The target is the DUF2384 domain-containing protein from Endobacter medicaginis.

Target sequence: MSTPAASSDTPTDAESAAAVKAVLALMERWQLSDSQQCAVLGIDAAQLAEWRAGRVELRPVDARSLGLLLSIHRSLRMAFTDPERGYAWVRKPNEAFAGRSALNVMCEPGGLERVAAYLAAEIMIQ

Starting minibinder sequence: MTPEEIIEEFLENPRKDVAWLAEALARAAVRERREEGSKKSLSEYLEKYKELLKDYLDEEKLALFSFYFRFAFPELEASR

All structures and outcomes here are computed predictions, not measurements.

The first design changes binder Ala24 to Thr and Phe67 to Met, and the model suggests that this leaves affinity higher than at the start. Thr24, on helix 2, gains a faint contact with target Met78. On helix 4, Met67 keeps the old ring's contacts with target Pro11, Glu15 and Ala19 but gives up Ala63, Leu66, Gly67 and Leu70. The binder also shifts, forming hydrogen bonds to target Arg77 and His73, and neither change can be credited alone. This design becomes the reference, the best so far, on which new designs are built and against which they are judged.

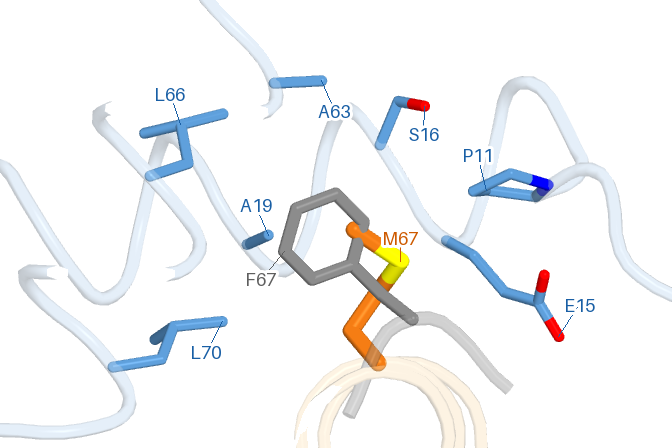
Binder Phe67 to Met near target Pro11, Glu15, Ala19 and Leu70, with the old side chain gray, the new one orange and target residues blue. In every panel, a dashed line is a polar contact in that particular model; the text goes by what most predictions agree on, which may be fewer bonds.

For binding to the target, changing binder Ala72 to Tyr is predicted to be very harmful. Both side chains lie against target Arg74, but the binder moves and loses its hydrogen bonds to target Arg77 and His73. The bulky ring probably cannot fit without displacing helix 4.

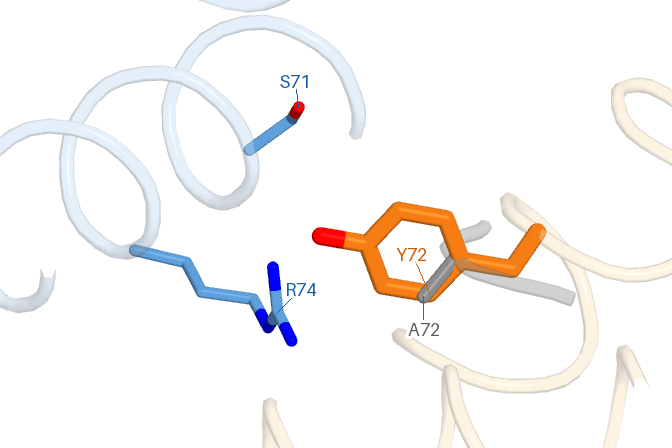
Binder Ala72 to Tyr beside target Ser71 and Arg74.

Following the change of binder Thr24 to Asp, the modelled complex is about equally stable. The light contact with target Met78 disappears. In a shifted pose, binder Trp20 meets target Arg74 while binder Asp17 loses its salt bridge to target Arg77, so gains and losses may cancel. The reference keeps Thr24.

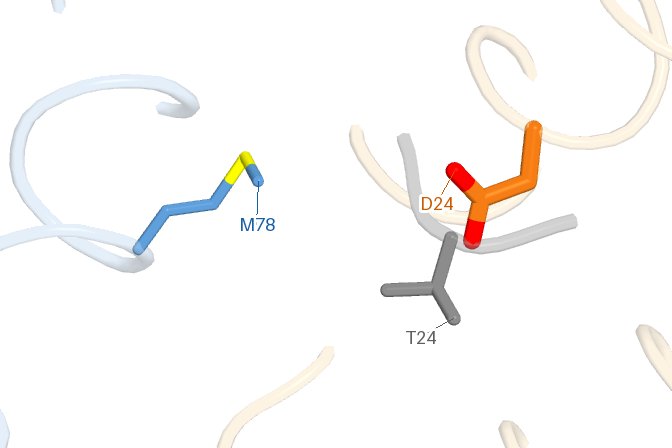
Binder Thr24 to Asp beside target Met78.

Next come binder Tyr68 to Phe and Phe71 to Leu, and the prediction is sharply reduced binding. Phe68 still meets target Leu70 and Arg74 and adds His73, while Leu71 keeps target Gly67 and Leu70. Binder Met67 loses target Glu15, but these modest differences do not explain so large a drop.

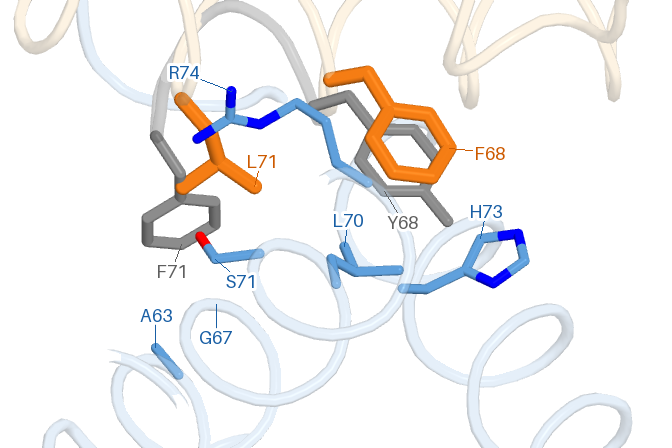
Binder Tyr68 to Phe and Phe71 to Leu near target Gly67, Leu70, His73 and Arg74.

Changing Leu42 to Met is expected to make the binder hold the target no differently. This helix 3 position has no steady contact as leucine and only grazes target Asp9 as methionine, which suggests it is peripheral. Leu42 stays.

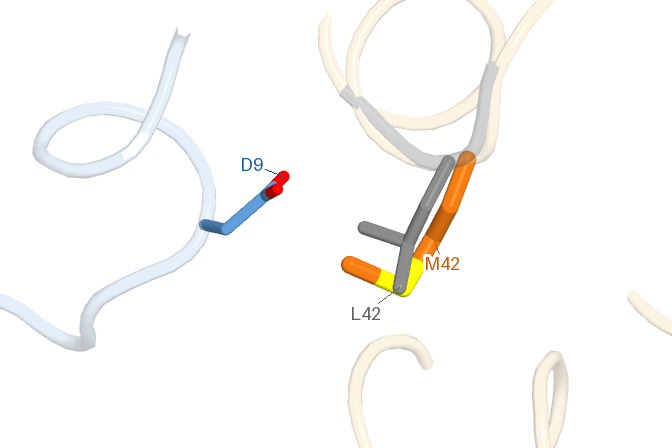
Binder Leu42 to Met beside target Asp9.

The model suggests that changing binder Met67 to Phe and Pro74 to Gln raises affinity. The restored ring regains target Ala63, Leu66 and Leu70, a nonpolar patch suited to an aromatic side chain. Gln74 forms a hydrogen bond to the backbone of target Asp9, where proline has no steady contact. The pose shifts too, and since the first design improves while losing Phe67, the ring cannot simply take the credit. Both changes enter the new reference.

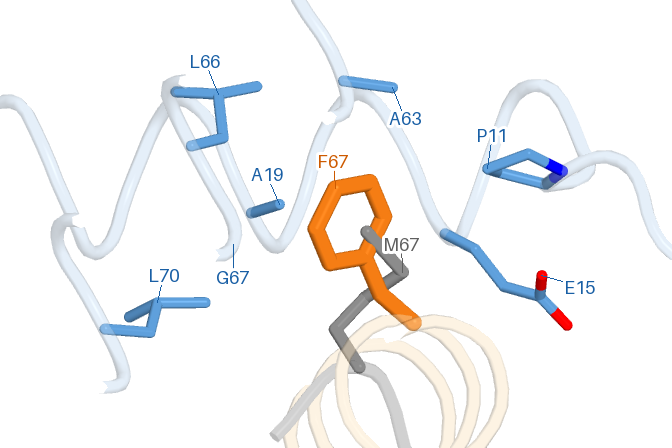
Binder Met67 to Phe among target Pro11, Ala19, Ala63, Leu66 and Leu70.

For binding, changing binder Phe67 to Met and Glu75 to Gln is computed to be severely harmful. Met67 loses target Glu15, Leu66 and Leu70, and neutral Gln75 trades a salt bridge with target Arg64 for a glancing contact. Thinner packing, the lost charge pair or both could be responsible.

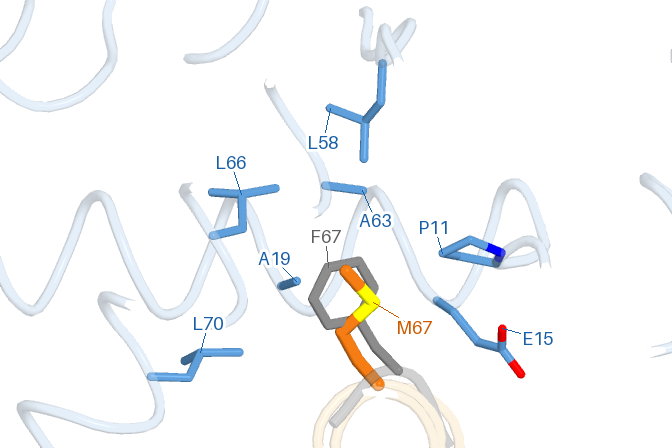
Binder Phe67 to Met among target Pro11, Glu15, Ala63, Leu66 and Leu70.

After binder Trp20 to Glu and Tyr68 to Ser, the predicted complex is less stable. Trp20 rests against target Met78, whereas Glu20 lies against target Arg74. Tyr68 covers target Leu70 and Ser71, whereas the short serine hardly reaches Leu70. Removing two large rings plausibly leaves less surface buried, though their effects cannot be separated.

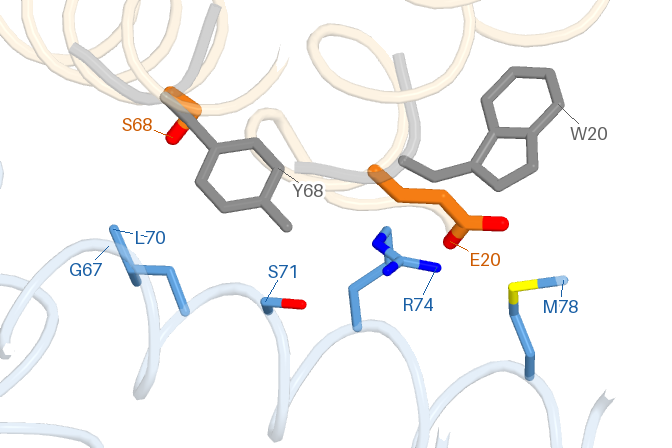
Binder Trp20 to Glu and Tyr68 to Ser near target Leu70, Ser71, Arg74 and Met78.

Consider binder Ala19 to Gly and Glu23 to Thr, for which the prediction is essentially unchanged binding. Both positions face target Arg74 from helix 2. Glycine gives up most of alanine's contact, while Thr23 stays against the arginine and adds a hydrogen bond, perhaps compensating. Neither change is kept.

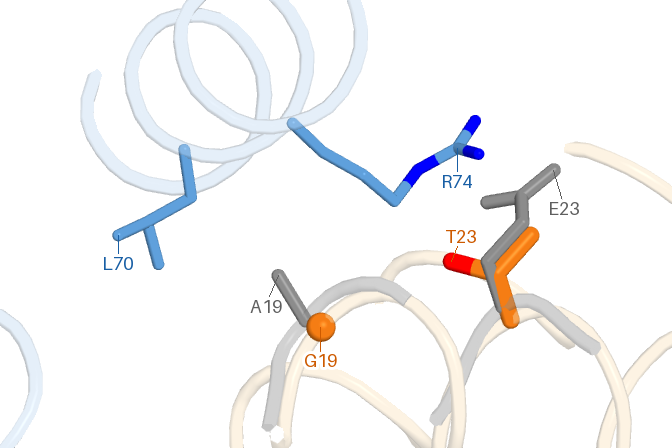
Binder Ala19 to Gly and Glu23 to Thr near target Leu70 and Arg74.

With Arg15 to Gln and Leu64 to Met, the binder is predicted to bind about as well as before. Loop residue Arg15 hydrogen bonds to the target backbone at Arg77 and Met78, and Gln15 does so at Arg77 and Phe80, so the charge may be dispensable. Met64 keeps target Ala18 and Leu70 but loses Ala19 and Ala22. The reference stands.

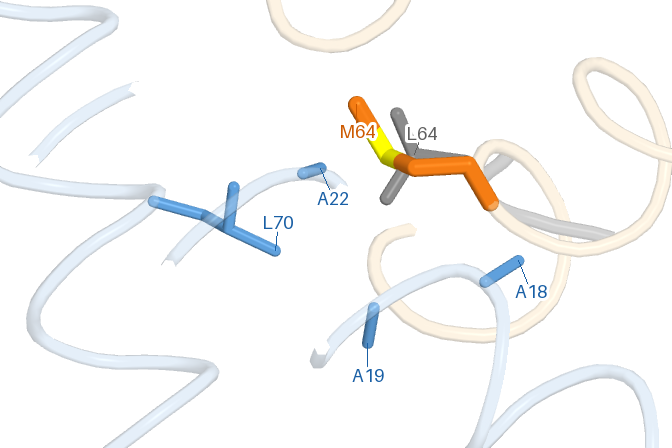
Binder Leu64 to Met near target Ala18, Ala19, Ala22 and Leu70.

The model suggests that binder Ser43 to Gln leaves affinity where it was. Serine brushes target Ser8, and the longer glutamine brushes Ser7 as well. Such light contacts from helix 3 seem to add little, and Ser43 is retained.

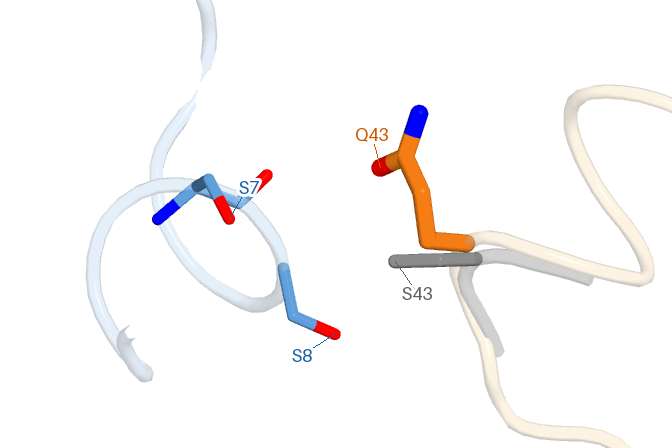
Binder Ser43 to Gln beside target Ser7 and Ser8.

Changing binder Leu64 to Tyr and Phe67 to Glu is predicted to do great harm to binding. In the reference, these residues cover a largely nonpolar surface that includes target Ala18, Ala19, Ala22, Leu66 and Leu70. The new design cannot be placed reliably, so its contacts are unknown. Burying a carboxylate near target Glu15 is probably costly, and tyrosine may crowd the alanines.

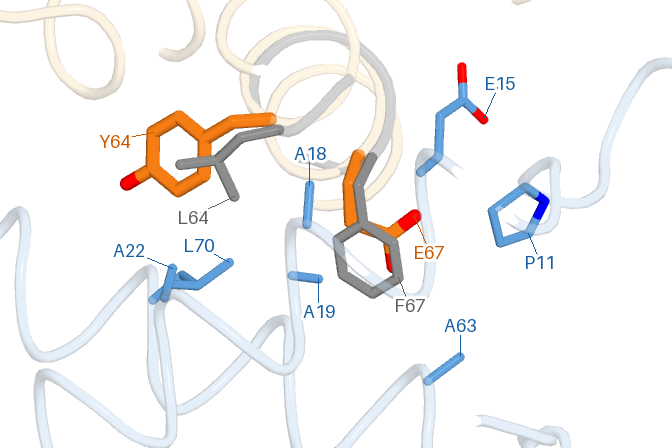
Binder Leu64 to Tyr and Phe67 to Glu with target Glu15, Ala18, Ala19, Ala22 and Leu70.

Following binder Phe71 to Tyr, the computed complex is about as stable as the reference. The ring loses target Leu68 but remains over Gly67, whose lack of a side chain leaves room for it. The added hydroxyl brings no evident benefit, so Phe71 stays.

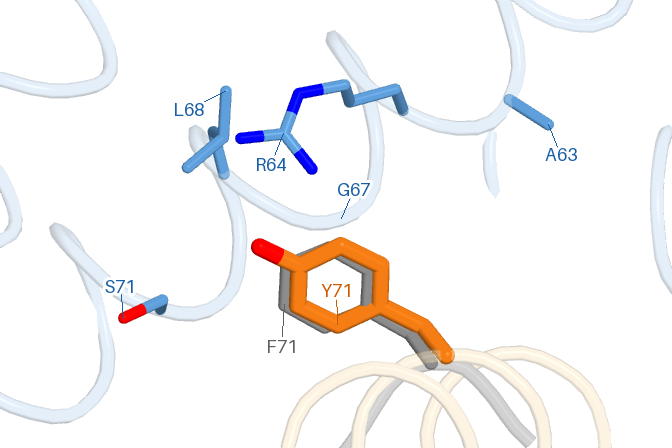
Binder Phe71 to Tyr near target Arg64, Gly67 and Leu68.

Now take binder Gln74 to His and Glu75 to Ala, which are predicted to do little to binding and are not carried forward. His74 still hydrogen bonds to target Asp9 and also rests against it, while Ala75 loses the salt bridge to target Arg64. Unless histidine compensates, that bridge matters little, which points to Phe67 to Met as the likelier cause of the earlier drop with Gln75.

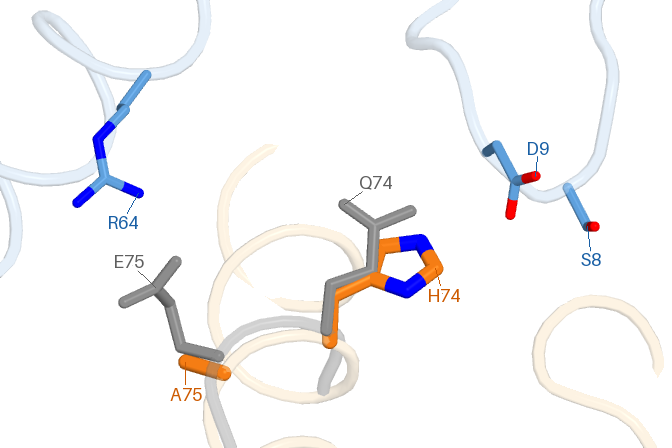
Binder Gln74 to His and Glu75 to Ala near target Ser8, Asp9 and Arg64.

Changing Lys16 to Pro and Leu64 to Arg is expected to make the binder bind worse. Proline loses the loop lysine's contact with target Met78. Arg64 only skims target Ala18 and Ala22, where leucine sits against both as well as Ala19 and Leu70. A charged group likely suits this nonpolar patch poorly, although proline may share the blame.

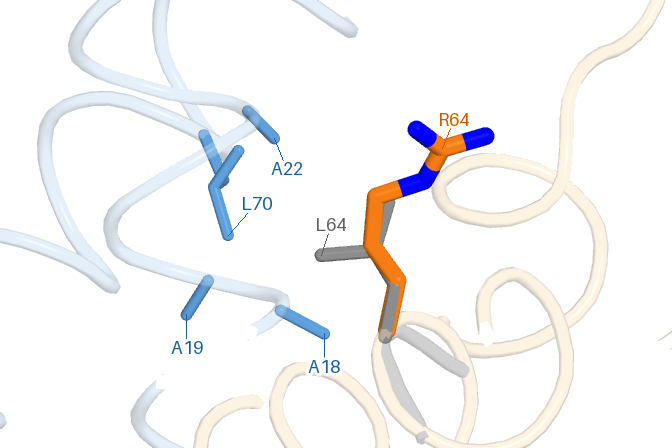
Binder Leu64 to Arg near target Ala18, Ala19, Ala22 and Leu70.

The model suggests that binder Tyr68 to Gln leaves affinity higher than before. Tyrosine lies against target Leu70 and Ser71, while glutamine keeps Leu70, adds Gly67 and hydrogen bonds to the Gly67 backbone. Elsewhere, binder Pro14 and Glu23 gain hydrogen bonds to target Arg77 and Ser71, respectively. Glutamine appears to combine the reach that serine lacks with a polar tip that phenylalanine lacks. The change is kept.

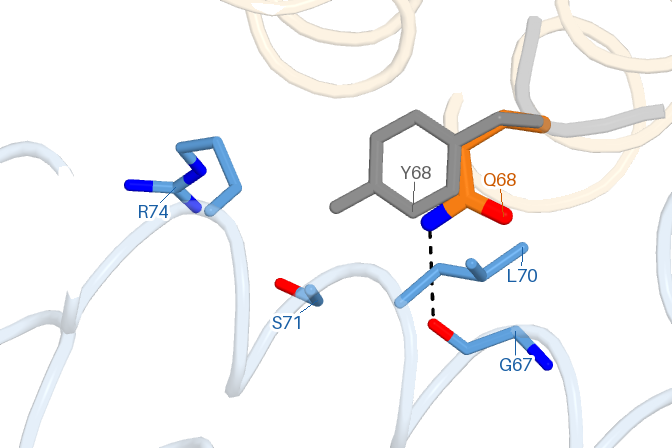
Binder Tyr68 to Gln near target Gly67, Leu70, Ser71 and Arg74.

This last design is the best overall, with predicted binding far better than at the start. It carries Ala24 to Thr, Tyr68 to Gln and Pro74 to Gln, with Phe67 restored.

Final sequence: MTPEEIIEEFLENPRKDVAWLAETLARAAVRERREEGSKKSLSEYLEKYKELLKDYLDEEKLALFSFQFRFAFQELEASR

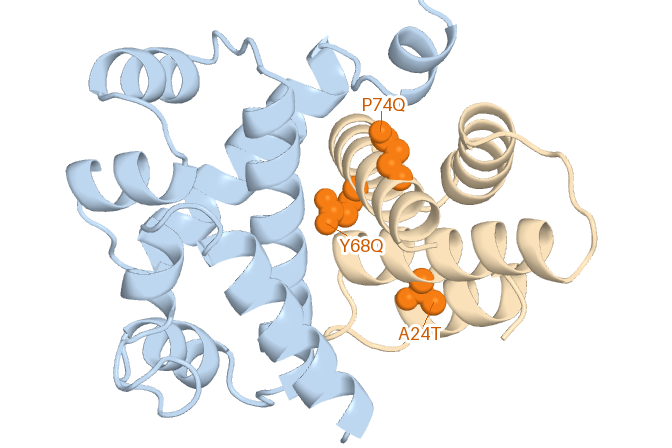
The final complex, with the target pale blue, the binder pale orange and side chains that differ from the start as orange spheres.

The predictions favor an interface carried by binder helix 4. Nonpolar Leu64 and Phe67 cover the target surface around Ala19 and Leu70, and an aromatic ring at binder position 71 lies over target Gly67. Around this core they favor hydrogen bond donors: binder Gln68 for the backbone of target Gly67 and, less certainly, Gln or His at binder position 74 for target Asp9. Binder Glu60 and Arg70 pair with target Lys21 and Glu15, though their importance is untested. Helix 2 and the preceding loop engage target Arg74, Arg77 and Met78, with some latitude at binder positions 15, 19, 23 and 24.

The predictions disfavor a bulky ring at binder position 72. On the evidence of paired changes only, they also disfavor charge at 64 or 67, tyrosine at 64, replacing the rings at 20 and 68 with Glu and Ser, and combining Phe68 with Leu71.